Client: The target is the DUF4258 domain-containing protein from Myroides, and its sequence is MKFKHSWRLYPLLLIFGVFFYFHITGKRKRMEFYERAINEKIIDSNDWQKRTITYYLESGLEINCTPVDHWNINVGDSLVKTENTALFTIYKKNTEGVYFRYGSFDL
The binder is a nanobody, with both chains numbered sequentially as shown, and its starting sequence is QVQLAESGGGLVQPGGSLRLSCSASGGNTFVSLWGWYRQAPGKQRELVASILTLRNDITNYADSVKGRFTISRDNVEKRVYLEMNNLKPEDTAVYYCNADADGKDYWGQGTQVTVSS

Structure prediction before any mutation:
């Protein structure tokens, strides 16, 4: 009775292990974005999920946004933030090739 | 808040050189975009050079100064420089330092550069 169904628990333990792994890694990724100073171009984006845009930075950092207002952040834009903040600034290149401040956003 | 101070202006002969410096004081914020602007009497202020601080800095120059002027920065010391070579009388203007930090735009008081024989 105590362990006669123990082999049936292995799929559940695997599922919980995978869940906790993704939970911990997700929390770590959010903290990494907050803590790091960032001075990088956005090199790619992915909108295959409904209402979510993922932006990929040069360093491999990912930013998941659900902007209601369509922040109009595109591949090729530069993202700058200081340490220990969720506030970041987007710089865009105008038609003459000169970068200008587009706006500041809070994740 | 950030305060900007320009230095290095003055009177120089045509073909001469000057090095402008701008320092940021106050605040503990990173300057992400430095710019040098100039305004001659009776003319609109124009961008001369800019430097965006990335992993590899991105510089831009006005066509009239390309090849003669060089912008550089030292964000540890919170300074930007403009190395001006082969100066011409048409470069005569007040030169302003511009910095973007904390999502805000800061301007210096300006330094006079005069190129005359």
């Amino acid at each position: 009775m105590k362990f006669k169904h123990s082999w049936r628990l292995y799929p559940l333990l695997l599922i919980f292990g995978v869940f906790f792994y993704f939970h911990i890694t997700g929390k770590r990724k959010r903290m990494e974005f907050y803590e790091r100073a960032i001075n990088e171009k956005i090199i790619d984006s992915n909108d295959w999920q409904k209402r979510t845009i993922t932006y990929y930075l040069e360093s491999g950092l990912e930013i998941n946004c659900t902007p209601v207002d369509h922040w109009n952040i595109n591949v090729g834009d530069s993202l700058v933030k200081t340490e220990n903040t969720a506030l970041f600034t987007i710089y865009k290149k105008n038609t003459e090739g000169v970068y200008f401040r587009y706006g500041s956003f809070d994740l | 808040q950030v305060q900007l101070a320009e230095s290095g202006g003055g009177l120089v002969q045509p073909g001469g050189s000057l090095r402008l410096s701008c320092s940021a004081s106050g605040g503990n914020t990173f300057v992400s975009l430095w710019g040098w602007y100039r305004q001659a009497p009776g003319k609109q202020r124009e961008l001369v050079a800019s430097i965006l601080t990335l992993r590899n800095d991105i510089t831009n120059y006005a066509d009239s100064v390309k090849g003669r002027f060089t912008i550089s920065r030292d964000n540890v010391e919170k300074r930007v420089y403009l190395e001006m070579n082969n100066l011409k009388p048409e470069d005569t203007a007040v030169y302003y330092c511009n910095a973007d930090a904390d999502g805000k735009d800061y301007w210096g008081q300006g330094t006079q550069v005069t190129v005359s024989s």

Consultant: Structures and binding changes alike are computed, the changes coming from how a structure prediction model scores each variant's interface, and nothing here is measured.

Client: Begin with T53I, in the binder's CDR2. What does T53 do beforehand, and what follows?

Consultant: T53 makes only slight contact with the target's N39 and V80. With the substitution, predicted affinity increases, so T53I joins the running best. The new contacts don't explain the gain: I53 grazes N39 and no longer reaches V80. A less polar side chain may simply suit this spot, but that is a guess.

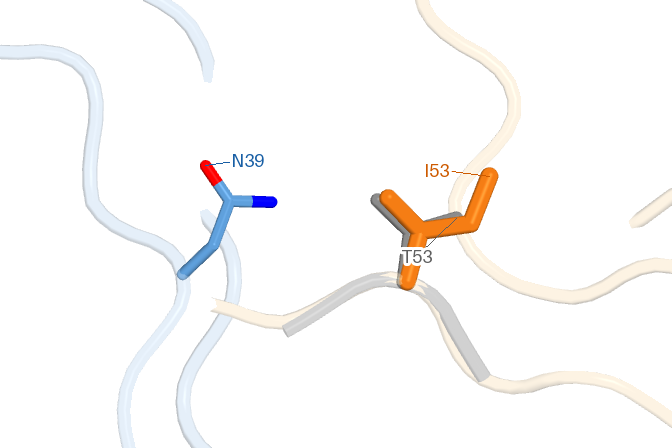
Close-up of T53I, with the old side chain gray, the new one orange and the target's N39 blue. These views use one predicted model apiece and draw its polar contacts as dashes; only those that persist from model to model count as bonds in the text.

Client: Keeping T53I, the next variant is I58Y, also in CDR2. I58 packs against the target's Y99. How does tyrosine compare?

Consultant: Predicted affinity increases again, and the running best now carries T53I and I58Y. Y58 still packs against Y99, adds K93, and its side chain hydrogen-bonds to the backbone of G97. The likely reason is that tyrosine offers both a broad aromatic ring and a hydroxyl, where isoleucine offers only a greasy surface.

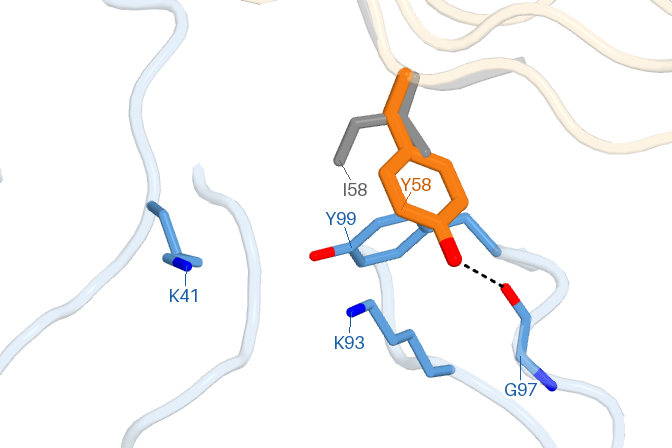
Close-up of I58Y with the target's K41, K93, G97 and Y99.

Client: Now CDR3, with D100F. What would phenylalanine be replacing?

Consultant: A busy residue. D100 hydrogen-bonds to the target's Y91, packs on Y91 and R101, and forms a salt bridge with R101. As for the outcome, predicted affinity decreases sharply, and the running best stands. The model finds no placement it trusts, so there are no new contacts to read. Phenylalanine has no charge to pair with R101, which probably accounts for much of the loss.

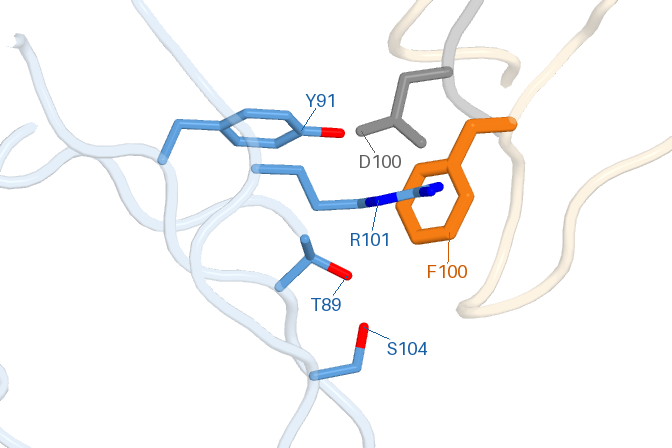
Close-up of D100F with the target's T89, Y91, R101 and S104.

Client: Back to CDR2 for R55P. R55 packs on the target's E40, and its backbone hydrogen-bonds to the backbone of N39. Does proline hold up there?

Consultant: It doesn't, according to the model: predicted affinity falls by a large margin, and R55 stays. No reliable pose emerges for this variant. Proline is rigid and lacks the backbone N–H that other residues have, so it plausibly disturbs the backbone pairing with N39. It also gives up arginine's positive charge beside E40, and this one variant can't separate the two effects.

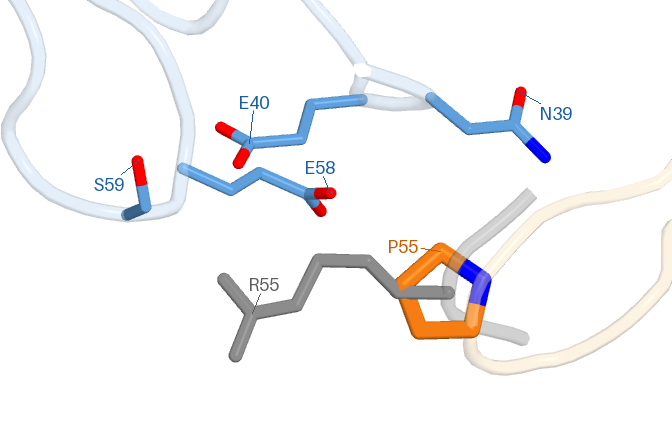
Close-up of R55P with the target's N39, E40, E58 and S59.

Client: The next variant makes two substitutions in CDR3, K104L and D105E. What do the old residues touch?

Consultant: Each makes only a marginal contact with the target's R101. Predicted affinity stays about the same, so neither substitution is carried forward. L104 and E105 have no lasting contact with the target, and D100 no longer packs on R101 in this model. Since K104 and D105 contribute so little to begin with, a flat result is unsurprising, though the pair could hide small opposing effects.

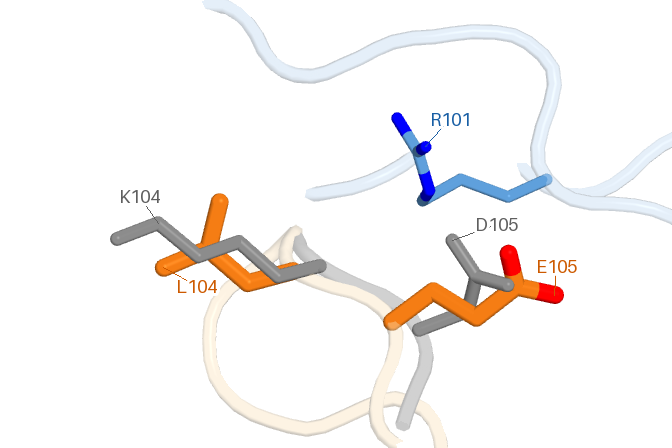
Close-up of K104L and D105E with the target's R101.

Client: Another pair: S32K in CDR1 and Y58R in CDR2, on the running best with T53I and I58Y. S32 packs on the target's Y91. Y58 packs on K93 and Y99 and bonds to the backbone of G97. What happens?

Consultant: A large decrease in predicted affinity, so both originals stay. The interface is no longer modelled with any confidence. One likely problem is charge, because R58 would put a positive group where Y58 meets the positively charged K93. Still, the two substitutions arrive together, and the result doesn't say how much each one costs.

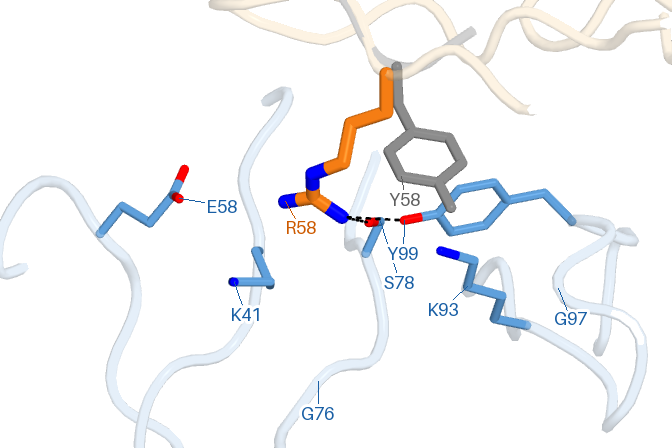
Close-up of Y58R, from the variant that also carries S32K, with the target's K41, E58, G76, S78, K93, G97 and Y99.

Client: Then L52Y with Y58L, both in CDR2. This takes the tyrosine away from 58 and puts one at 52, where leucine packs on the target's Y91 and Y99.

Consultant: The exchange fails in the predictions. Predicted affinity drops steeply, the running best is unchanged, and no dependable contacts can be listed. Leucine at 58 can't make the side-chain hydrogen bond that Y58 makes to G97's backbone, which is a likely part of the loss. Whether the bulkier Y52 also does harm can't be told from this pair.

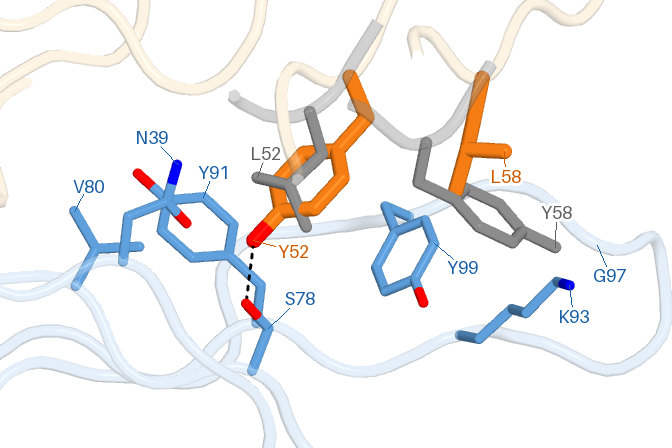
Close-up of L52Y and Y58L with the target's N39, S78, V80, Y91, K93, G97 and Y99.

Client: F30L in CDR1 comes together with D100W in CDR3. What is at stake at each position?

Consultant: F30 lightly touches the target's N39, V80 and T82. D100 has its salt bridge with R101 and its hydrogen bond to Y91. Together the substitutions bring a large predicted decrease in affinity, and neither is kept. The binder's position becomes uncertain in the model. Tryptophan, like phenylalanine before it, is uncharged and can't pair with R101, so D100W alone could be enough to explain this. The effect of F30L remains unknown.

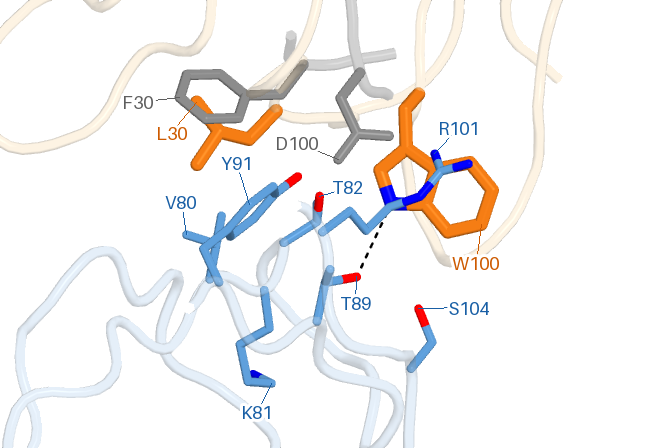
Close-up of F30L and D100W with the target's V80, K81, T82, T89, Y91, R101 and S104.

Client: Stay in CDR1 with F30P plus S32N. F30 still has those light contacts with N39, V80 and T82, and S32 packs on Y91. What does this pair do?

Consultant: Predicted affinity increases by a large margin, and the running best now holds T53I, I58Y, F30P and S32N. P30 packs on T82. N32 packs on V80 and Y91 and hydrogen-bonds to Y91, while the unchanged R55 gains packing on S59. Asparagine's longer polar side chain may help it both reach and bond, but no variant separates the two substitutions, so the credit stays shared.

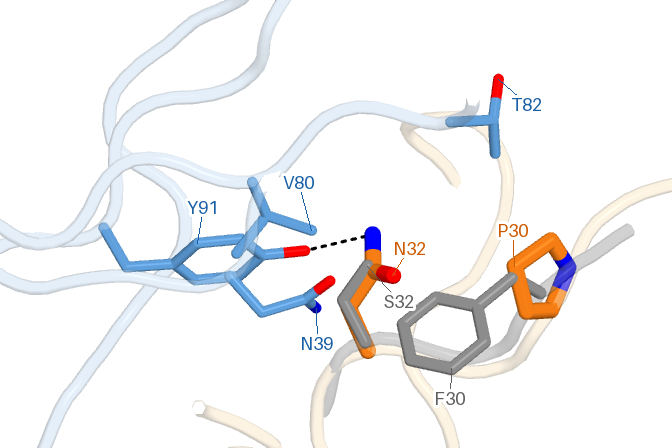
Close-up of F30P and S32N with the target's N39, V80, T82 and Y91.

Client: On that running best, L33G, also in CDR1. L33 packs on the target's Y91. Can glycine take over?

Consultant: Not in the model's view, as predicted affinity decreases heavily and L33 remains. There is no trustworthy pose to describe. Glycine has no side chain, so the nonpolar surface that leucine sets against Y91 disappears, and that is the probable cause.

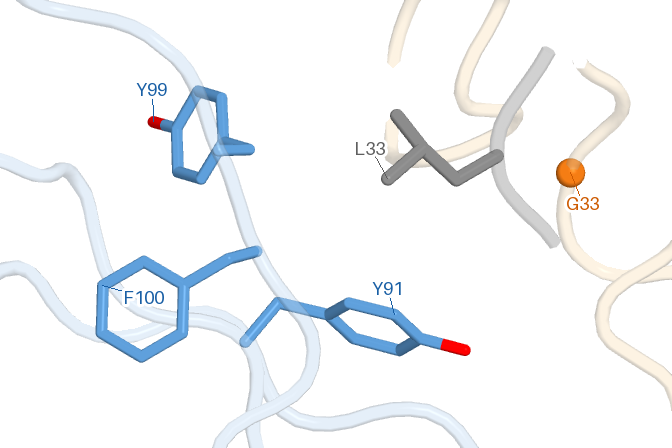
Close-up of L33G with the target's Y91, Y99 and F100.

Client: What about D102G in CDR3? Does D102 touch the target at all?

Consultant: It has no lasting contact, and neither does G102. Predicted affinity is essentially unchanged, so the running best keeps D102. The simplest reading is that this side chain plays little part in binding. Its charge evidently isn't needed in the way D100's appears to be.

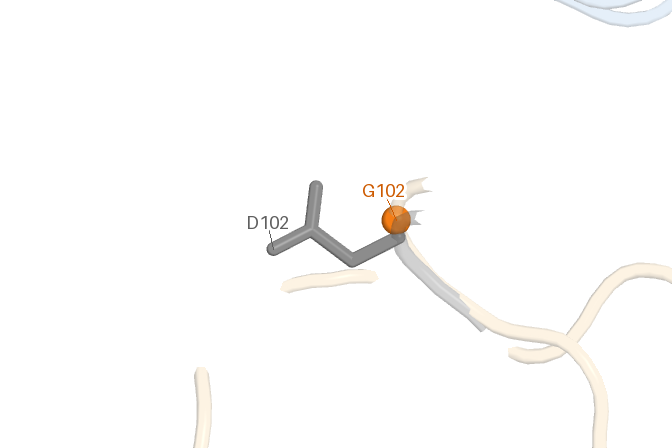
Close-up of D102G, with no target residue close enough to be drawn.

Client: And V31I in CDR1, between the two substitutions just adopted? V31 has no steady contact with the target either.

Consultant: Predicted affinity holds level, and V31I isn't adopted. I31 gains no steady contact of its own, but its neighbors shift. N32 gives up its packing and hydrogen bond on Y91 and bonds to N39 instead, while L33 adds packing on Y99. These gains and losses may roughly cancel, though the contacts alone can't prove it.

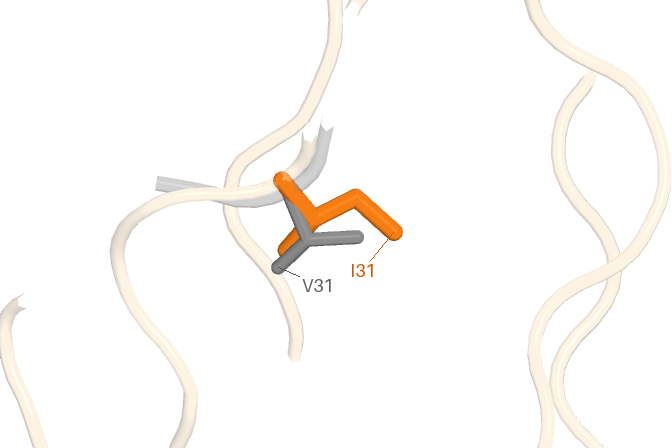
Close-up of V31I, with no target residue close enough to be drawn.

Client: Return to position 53 for I53V. In the running best, the backbone of I53 hydrogen-bonds to the target's N39. Does the slightly smaller valine matter?

Consultant: There is no real change in predicted affinity, and I53 stays. V53 makes the same backbone hydrogen bond to N39. That bond doesn't depend on the side chain, and valine is nonpolar like isoleucine, so the two are probably interchangeable here.

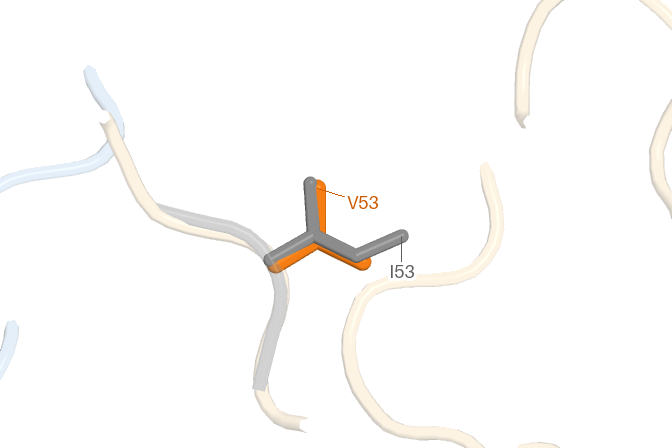
Close-up of I53V, with no target residue close enough to be drawn.

Client: Position 100 again, now as D100H. Histidine is polar and can form hydrogen bonds, so could it stand in for aspartate against Y91 and R101?

Consultant: The predictions say no: affinity is expected to decrease greatly, and D100 is retained. Once more the model commits to no clear pose. Histidine lacks aspartate's negative charge, so it can't replace the salt bridge with R101. The same reasoning fits phenylalanine and tryptophan, which suggests that charge matters more here than size or general polarity.

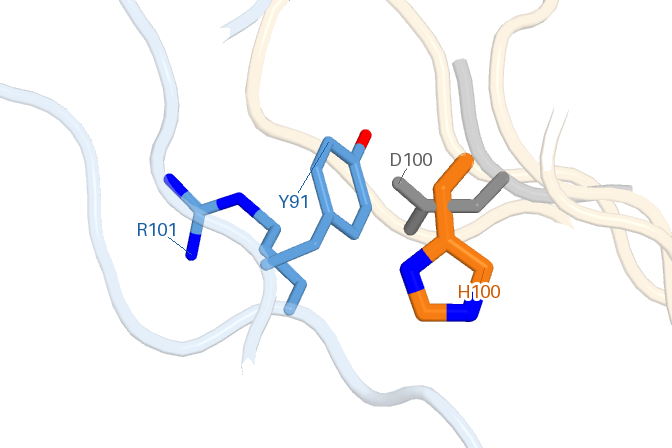
Close-up of D100H with the target's Y91 and R101.

Client: L33E, then. Glutamate gives position 33 a sizeable side chain, unlike glycine. L33 still packs on Y91.

Consultant: Size doesn't rescue it. The predicted decrease in affinity is large, the running best keeps L33, and the contacts of E33 can't be read with confidence. A charged group is a poor substitute for a greasy one packed on an aromatic ring. Taken with the glycine result, this suggests that position 33 needs a side chain that is both present and nonpolar.

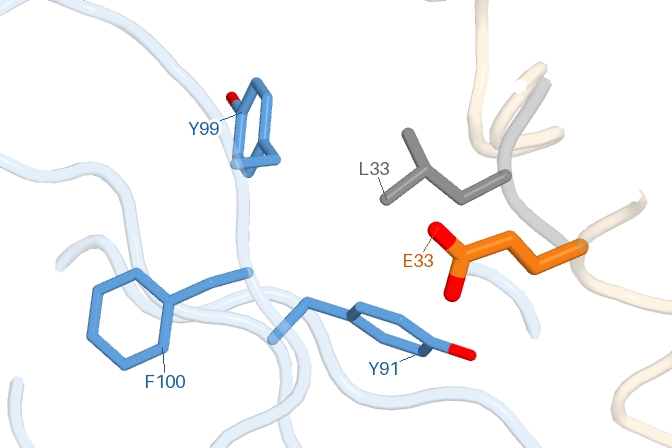
Close-up of L33E with the target's Y91, Y99 and F100.

Client: And L52W, on its own this time? L52 packs on both Y91 and Y99.

Consultant: Predicted affinity decreases strongly, and L52 stays in the running best. The variant yields no settled pose. Tryptophan is nonpolar too, so greasiness isn't the issue. Its much greater bulk probably is, and that would also fit the earlier pair containing L52Y.

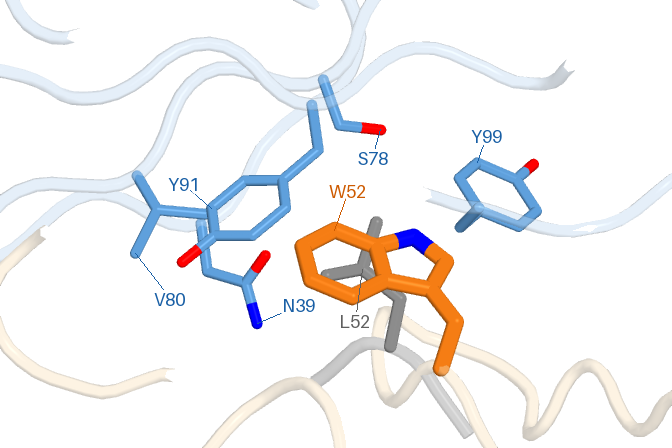
Close-up of L52W with the target's N39, S78, V80, Y91 and Y99.

Client: Which design is the overall best, then?

Consultant: The one carrying T53I, I58Y, F30P and S32N. Its predicted affinity is far above the starting design's, although the model is only moderately confident in the interface. Its sequence is QVQLAESGGGLVQPGGSLRLSCSASGGNTPVNLWGWYRQAPGKQRELVASILILRNDYTNYADSVKGRFTISRDNVEKRVYLEMNNLKPEDTAVYYCNADADGKDYWGQGTQVTVSS

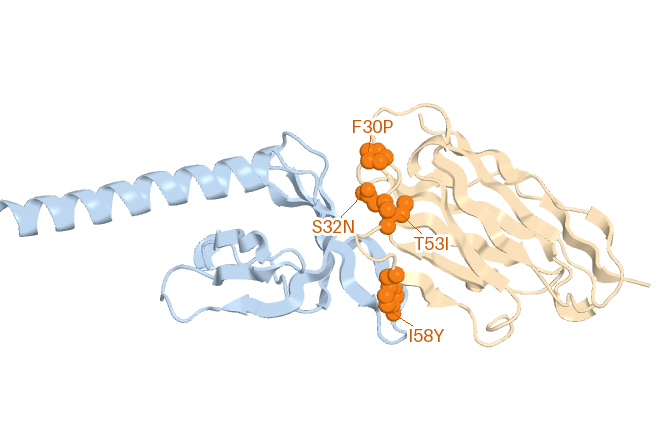
The whole final complex, with the target pale blue, the binder pale orange and the side chains that differ from the start shown as orange spheres.

Client: What does this target want from a binder?

Consultant: The predictions favor a negative charge at position 100, facing the target's R101 and Y91. Phenylalanine and histidine each lose heavily there, as does tryptophan in a pair. Leucine is favored at 33 and 52, against Y91 and Y99. At 33, avoid losing the side chain or charging it. At 52, avoid tryptophan, and be wary of tyrosine, which is tested only in a pair.

At 58, tyrosine is favored over isoleucine, since it can pack on K93 and Y99 and bond to G97's backbone. Arginine and leucine look unpromising, but each is tested only alongside another substitution. At 53, isoleucine and valine do equally well, and isoleucine is favored over threonine. At 55, keep arginine and avoid proline, because the backbone there pairs with N39.

In CDR1, proline at 30 with asparagine at 32 is favored as a pair, against T82, V80 and Y91. How much each contributes is open. L47, L54, N60 and G103 also touch the target in the model, but no variant tests them. Positions 31, 102, 104 and 105 tolerate the substitutions tried, so they offer little to gain from similar changes.